A glutamine on one helix of the target, a Dabb family protein, sat among all three binding loops of the starting nanobody. Around it lay a mostly helical surface mixing nonpolar and charged side chains. All structures and binding effects here were computed, and none was measured.

Target: MLRHVVMWKISADKLGSNAVREDVAERLSAELRALVGVVPGIIDLQAGPNCMNDEENWDFGLVVDFEDEEALRNYAVHPAHLEVVKQIRAVVSARVAVDFKF

Starting nanobody: QVQLQESGGGLVQAGGSLRLSCTVSGRTLILTYLGWFRQAAGKGREFVAAMSWLTDSTYHTDSVKGRFTISKDSAKNTMYLQMNSLKPEDTAVYYCAHKRRLLLDFGEGAFDNWGQGTQVTVSS

This is the structural model for those sequences.
């Protein structure tokens, strides 16, 4: 099994005056969760905004499990995933990730 | 709720141009799509074009590619459809529509809110 873990930091500069950081984090987390049943090969997916009041915490995150590397590669290039990533990239300042077998 | 108001329809000769506007009020448009559909007399609504409000990605049905351009003015919360080289078969009621899900499905059922429509008539 392969576990893909990602965290993002939202850039206030990219949101404009009408958008709230916490709402954007929730909306993007919901769009990530909606990939279940649309993108083949997702075994389990959890995504959500930061819920603890800590200035060092990032804004939202994803944990998704795959059978193997091929399933992760297919997910990475899937049109539904690419669209969500395009929206994420338009509002974030940073991304970190780790992929590990278990 | 999101409210949508179309304008700019009318009568135009074949080969002419028209620009439709869709003004949006209500919630923020970040993480949404706005689109145009049209309905000719006696037919179902068909997808014309859509754009992502945040990323400016655009999508057009094949029959209007190169002739129609979708765009926006973020300051006015307004989307446009520039229609060039109009043909009699472009005659329809044009609807503005709003979609909250990011899934790339531009079927009529994927859109959540609709305007009242504006008539475009292209004479030969």
């Amino acid at each position: 099994m392969l576990r893909h873990v990602v965290m993002w930091k939202i850039s206030a500069d990219k949101l404009g005056s009408n958008a709230v950081r916490e709402d954007v984090a929730e909306r993007l987390s919901a769009e990530l969760r909606a990939l279940v049943g649309v993108v083949p090969g997702i075994i389990d997916l959890q995504a959500g905004p930061n819920c603890m009041n800590d200035e060092e915490n990032w804004d939202f995150g994803l944990v998704v499990d795959f059978e193997d590397e091929e399933a992760l590669r297919n997910y990475a290039v899937h049109p539904a995933h690419l669209e969500v990533v395009k929206q994420i990239r338009a509002v974030v300042s940073a991304r970190v990730a780790v992929d590990f077998k278990f | 709720q999101v409210q949508l108001q179309e304008s700019g329809g009318g009568l135009v000769q074949a080969g002419g141009s028209l620009r439709l506007s869709c003004t949006v009020s209500g919630r923020t448009l970040i993480l949404t799509y706005l689109g145009w559909f049209r309905q000719a007399a006696g037919k179902g609504r068909e997808f014309v074009a859509a754009m992502s409000w945040l990323t400016d990605s655009t999508y057009h049905t094949d029959s209007v590619k190169g002739r129609f351009t979708i765009s926006k003015d973020s300051a006015k919360n307004t989307m446009y459809l520039q229609m060039n080289s109009l043909k009699p078969e472009d005659t329809a009621v044009y609807y503005c529509a709003h979609k909250r899900r990011l899934l790339l499905d531009f079927g009529e059922g994927a859109f959540d809110n609709w305007g009242q429509g504006t008539q475009v008539t292209v004479s030969s």

Numbering runs sequentially along each chain, without an antibody scheme. Substituted residues are always the binder's, and the partners they touched, including that glutamine, Q87, are the target's.

The first mutant was L31→T + S52→A + Y59→R. In CDR1, L31 lay against target V24, R27, L28 and Q87, with a backbone hydrogen bond to R27. In CDR2, S52 hydrogen-bonded to Q87 and Y59 grazed E83. The mutant scored far below the starting design and could not be placed reliably. Losing both nonpolar bulk and a hydroxyl near Q87 may have contributed.

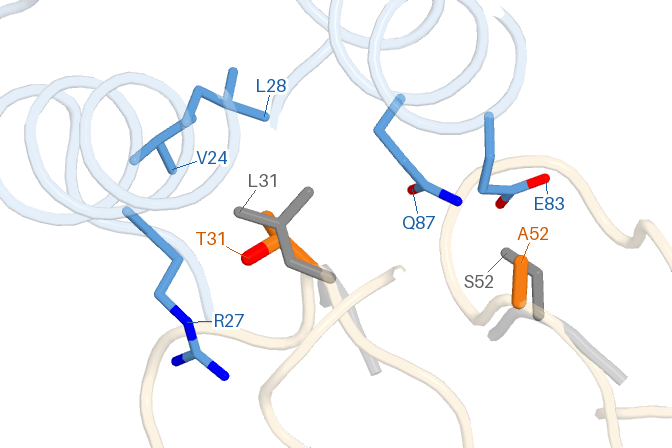
L31→T and S52→A near target V24, R27, L28 and Q87, with old side chains gray, new ones orange and target residues blue. The close-ups each come from a single predicted structure, whose polar contacts are dashed; some don't hold up in repeat predictions, and the text doesn't count them.

L54→Y + T55→E + R100→H changed a CDR2 leucine resting on Q87, A90 and V91, its neighbor against K86 and Q87, and a CDR3 arginine whose backbone bonded to R27. The modelled interface deteriorated sharply, leaving no trustworthy pose. Tyrosine may have been too large for the leucine's place.

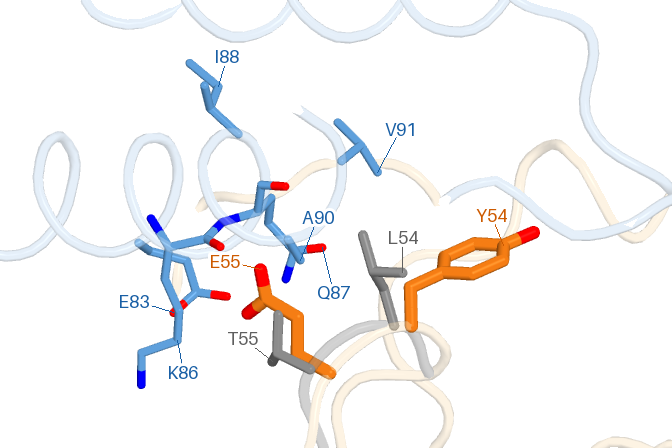
L54→Y and T55→E, overlaid on the earlier pose, near target K86, Q87, A90 and V91.

L54→F + T55→S + Y59→S revisited those CDR2 contacts and the light touch on E83. It underperformed badly in silico, and its placement was uncertain. An aromatic ring at 54 was again a suspect, though it was not tested alone.

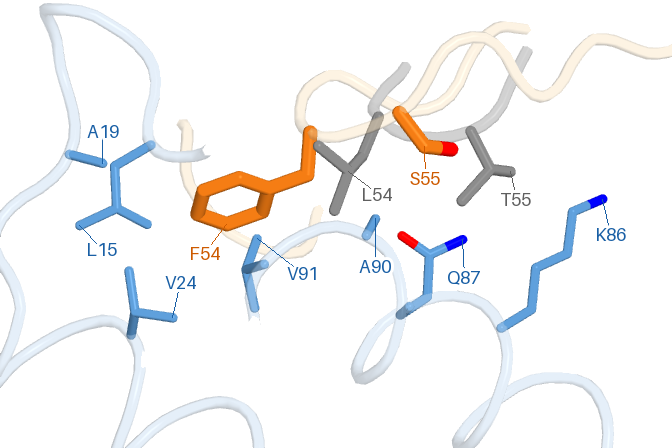
L54→F and T55→S near target K86, Q87, A90 and V91.

S57→G + R101→K altered a hydrogen bond to K86 and a CDR3 salt bridge to target E31. The pair was computed to be unfavorable. G57 made no lasting contact, K101 only brushed E31, and binder L54 came off Q87. Lysine kept the charge but perhaps lacked arginine's reach and hydrogen-bonding geometry.

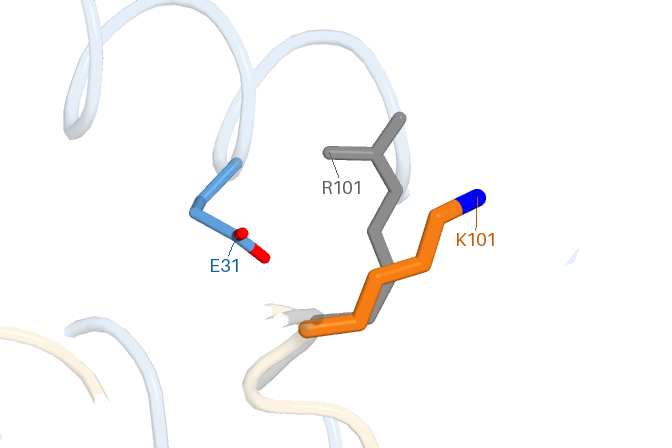
R101→K beside target E31.

In S52→E + L54→F + L102→E, the first two positions had contacted Q87, while L102 lay against Q87 and target E31 and bonded to E31 through its backbone. The mutant was predicted to weaken binding greatly, and no dependable pose emerged. A carboxylate at 102 could have been repelled by target E31.

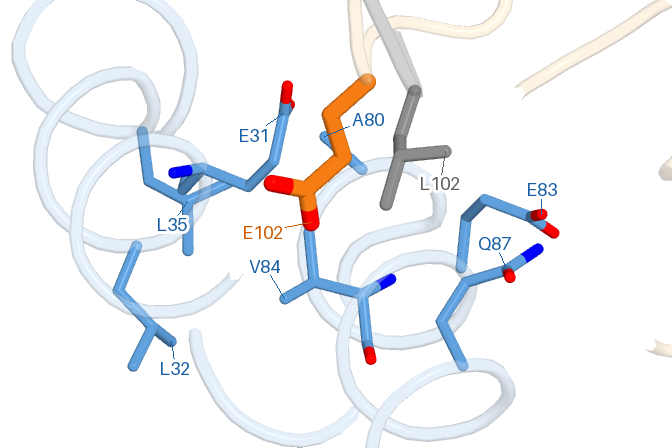
L102→E, overlaid on the earlier pose, near target E31, E83 and Q87.

Next came T28→E + I30→L + R100→W. T28 had skimmed the target loop at N18, I30 had rested on L15 and A19, and R100 had bonded to R27 through its backbone. This mutant outperformed the starting design in silico and became the current lead. Binder E28 settled against N18 and A19, L30 made lighter, scattered contacts, and W100 kept the backbone bond, while binder L31 left Q87. Better loop coverage or removal of a positive charge near R27 might explain the gain.

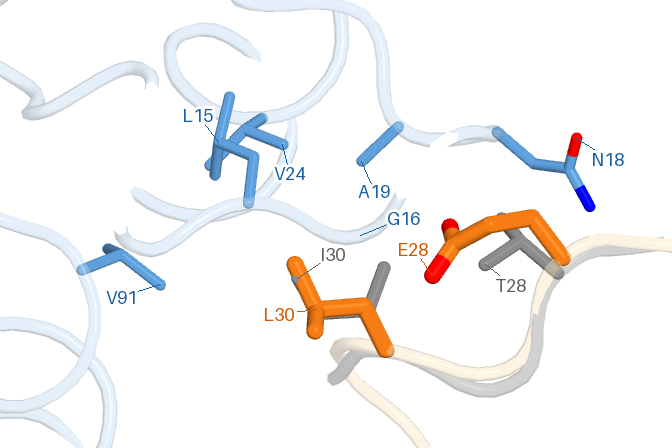
I30→L and T28→E near target L15, N18 and A19.

S57→D + G109→E changed the serine bonded to K86 and a CDR3 glycine with no regular partner. The modelled interface improved, and both substitutions joined the current lead. D57 formed a salt bridge with K86, while E109 stayed clear of the target. The charge pair was the likelier cause, although it was not isolated.

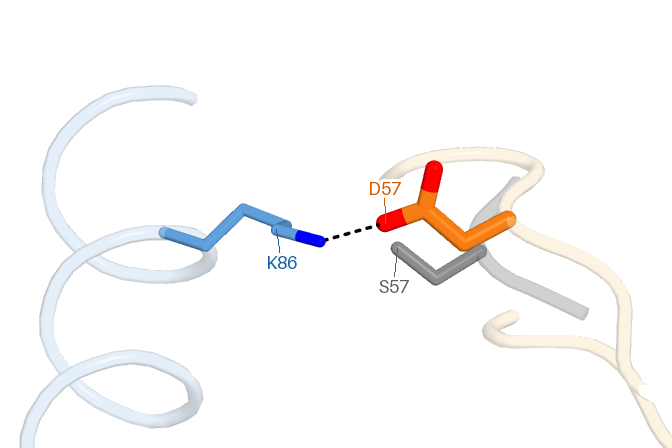
S57→D beside target K86.

L31→F + L104→A replaced the leucine on target V24, R27 and L28 and a CDR3 leucine lying against E83. It scored far below the current lead, with no credible placement. The ring may have crowded one contact while alanine fell short of the other.

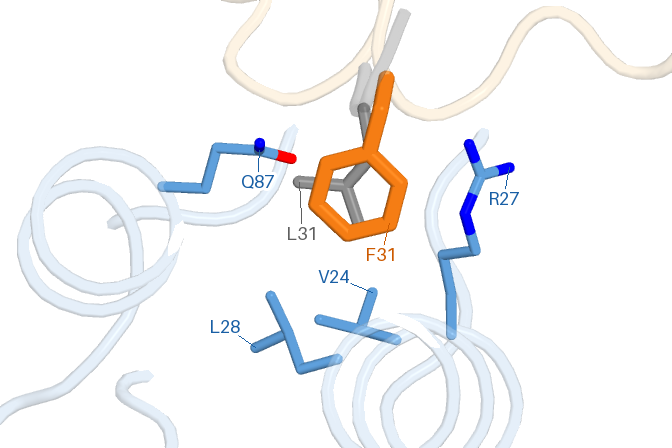
L31→F near target V24, R27, L28 and Q87.

L31→W + T55→H + L102→Y put rings at that same CDR1 position, beside K86, and against target E31 and Q87. The combination was computed to be strongly unfavorable, and the pose was unresolved. These close contacts plausibly had little room for extra bulk.

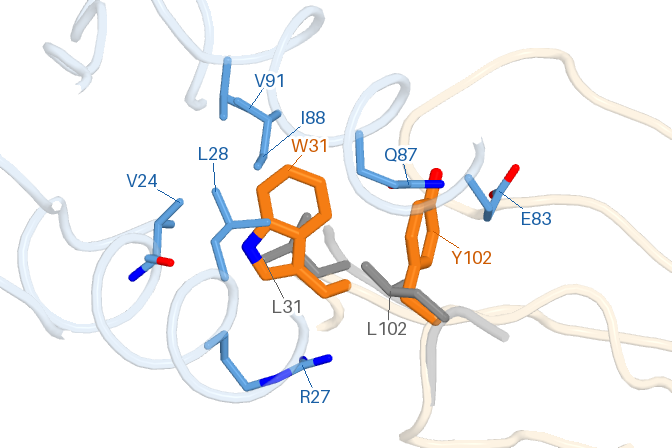
L31→W and L102→Y, overlaid on the earlier pose, near target V24, R27, L28 and Q87.

L31→A + R101→Y shortened the leucine on V24, R27 and L28 and replaced the arginine paired with target E31. The modelled interface deteriorated severely, and the binder had no clear position. Alanine would cover less surface, and tyrosine could not supply the salt bridge.

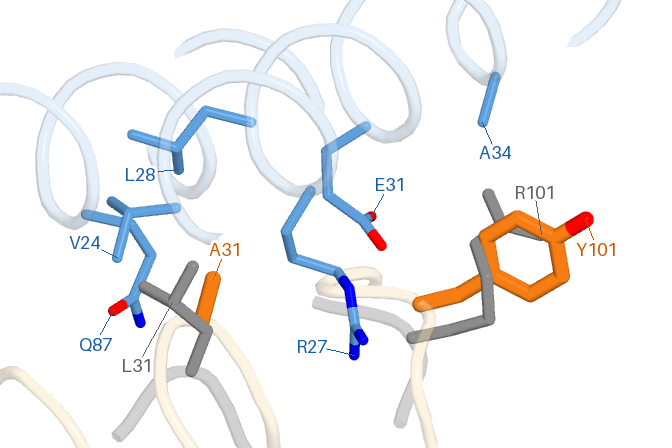
L31→A and R101→Y near target V24, R27, L28 and E31.

R101→F + L104→M changed the residues facing target E31 and E83. This mutant fell far below the current lead in silico, without a reliable pose. Methionine is a mild replacement for leucine, so the missing charge at 101 seemed the stronger suspect.

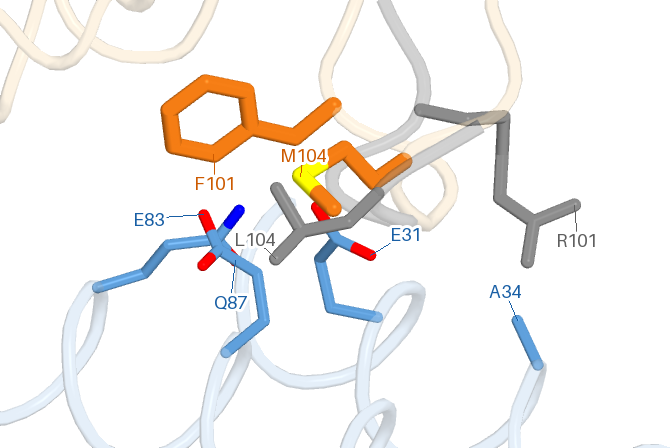
R101→F and L104→M near target E31 and E83.

L31→G + D57→M addressed the contact with V24, R27 and L28 and the salt bridge to K86. It was predicted to weaken binding substantially, and its placement remained doubtful. Neither replacement could reproduce the old side chain's interaction, so either might have been responsible.

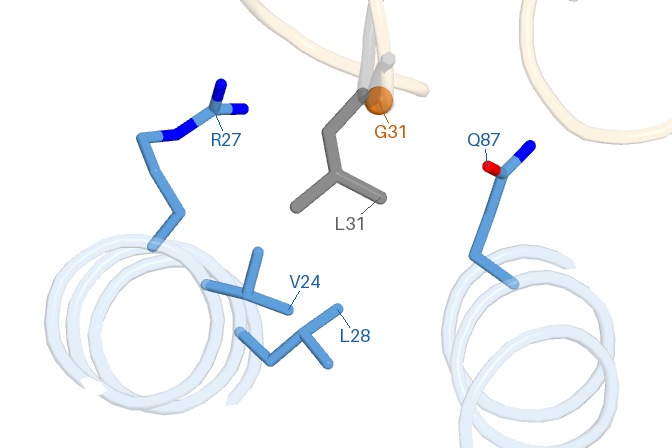
L31→G, overlaid on the earlier pose, near target V24, R27 and L28.

T32→S + L103→M changed a CDR1 threonine with no persistent contact and a CDR3 leucine against A80. The pair was computed to be favorable and was carried into the current lead. S32 still had no partner, and M103 only grazed V38. The contacts did not explain the gain.

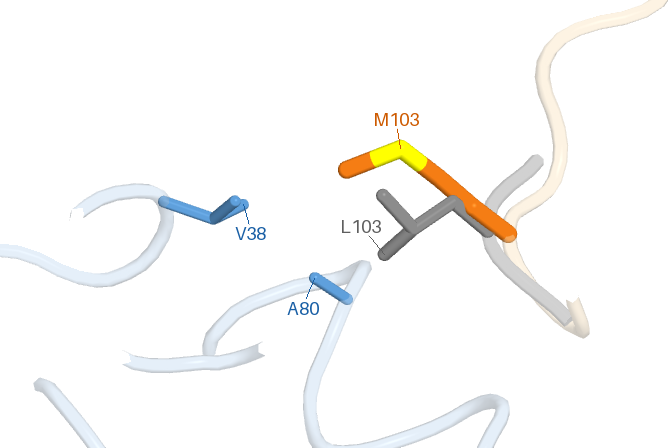
L103→M near target V38 and A80.

In Y33→I + T55→S + L102→A, the tyrosine had leaned on and hydrogen-bonded to E83, the threonine had touched K86, and the leucine had spanned target E31 and Q87. The mutant underperformed by a wide margin in silico and yielded no convincing pose. All three side chains shrank, probably costing surface contact as well as the tyrosine's bond.

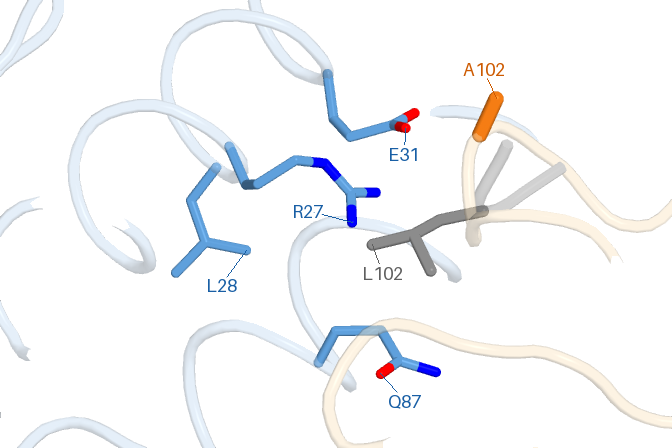
L102→A, overlaid on the earlier pose, near target E31 and Q87.

E28→T + W100→E + M103→L restored two starting residues and put an acid at 100. The outgoing residues had met N18 and A19, bonded to R27 through the backbone, and brushed V38, respectively. The mutant scored far below the current lead. E100 kept the backbone bond and lay against R27, but T28 merely skimmed N18, L103 grazed V38 and A80, and binder L30 lost its hold on L15. Binder D57 also came close to target E83, so repulsion may have compounded the thinner loop contact.

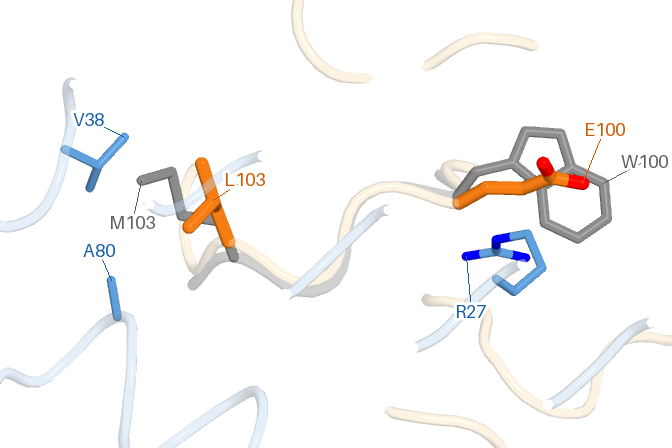
W100→E and M103→L near target R27, V38 and A80.

D57→N + L104→F changed the partners of K86 and E83. The modelled interface deteriorated markedly, and the pose became unreliable. Asparagine kept aspartate's shape without its charge, but neutral serine had been tolerated there, so the bulkier residue at 104 may also have mattered.

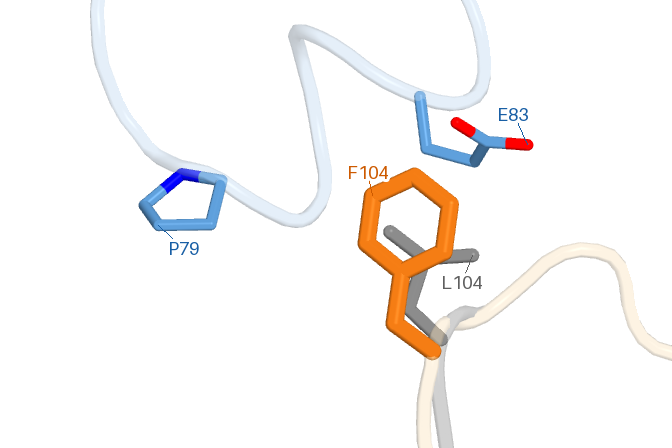
L104→F, overlaid on the earlier pose, near target P79 and E83.

L31→G + L54→I changed the leucines on V24, R27 and L28 and on Q87, A90 and V91. It was computed to be highly unfavorable, with no well-defined placement. Glycine removed a side chain entirely, and isoleucine's earlier branching may have fitted the helix poorly.

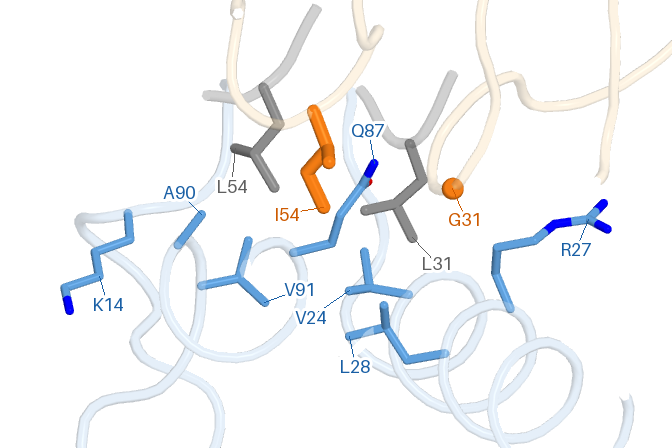
L54→I and L31→G near target V24, R27, L28, Q87, A90 and V91.

The best design overall carried T28→E + I30→L + T32→S + S57→D + R100→W + L103→M + G109→E. It scored far above the starting design, although its predicted interface was only moderately confident.

Final nanobody: QVQLQESGGGLVQAGGSLRLSCTVSGRELLLSYLGWFRQAAGKGREFVAAMSWLTDDTYHTDSVKGRFTISKDSAKNTMYLQMNSLKPEDTAVYYCAHKWRLMLDFGEEAFDNWGQGTQVTVSS

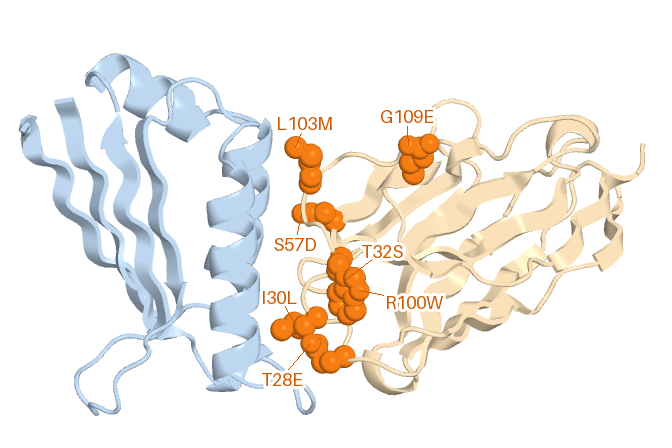
The final complex, with the target pale blue, the binder pale orange and side chains differing from the start as orange spheres.

Because substitutions always came in groups, the lessons for single positions are inferences. The predictions favored keeping binder leucines at 31 against target V24, R27 and L28, at 54 against Q87, A90 and V91, at 102 against E31 and Q87, and at 104 against E83. Every mutant that replaced one of them fared much worse, whether the new side chain was larger, smaller or similar.

Around those leucines, the predictions favored matched polar partners: binder R101 for target E31, D57 with T55 for K86, Y33 for E83, and S52 for Q87. The backbones at binder positions 31 and 100 bonded to R27, and that at 102 to target E31. The modelled gains involved the rim, including binder E28 and L30 near target L15, N18 and A19. The changes to avoid, on these predictions, were rings or very short side chains in place of the four leucines, loss of arginine at 101, and acids crowded against target E31 or E83.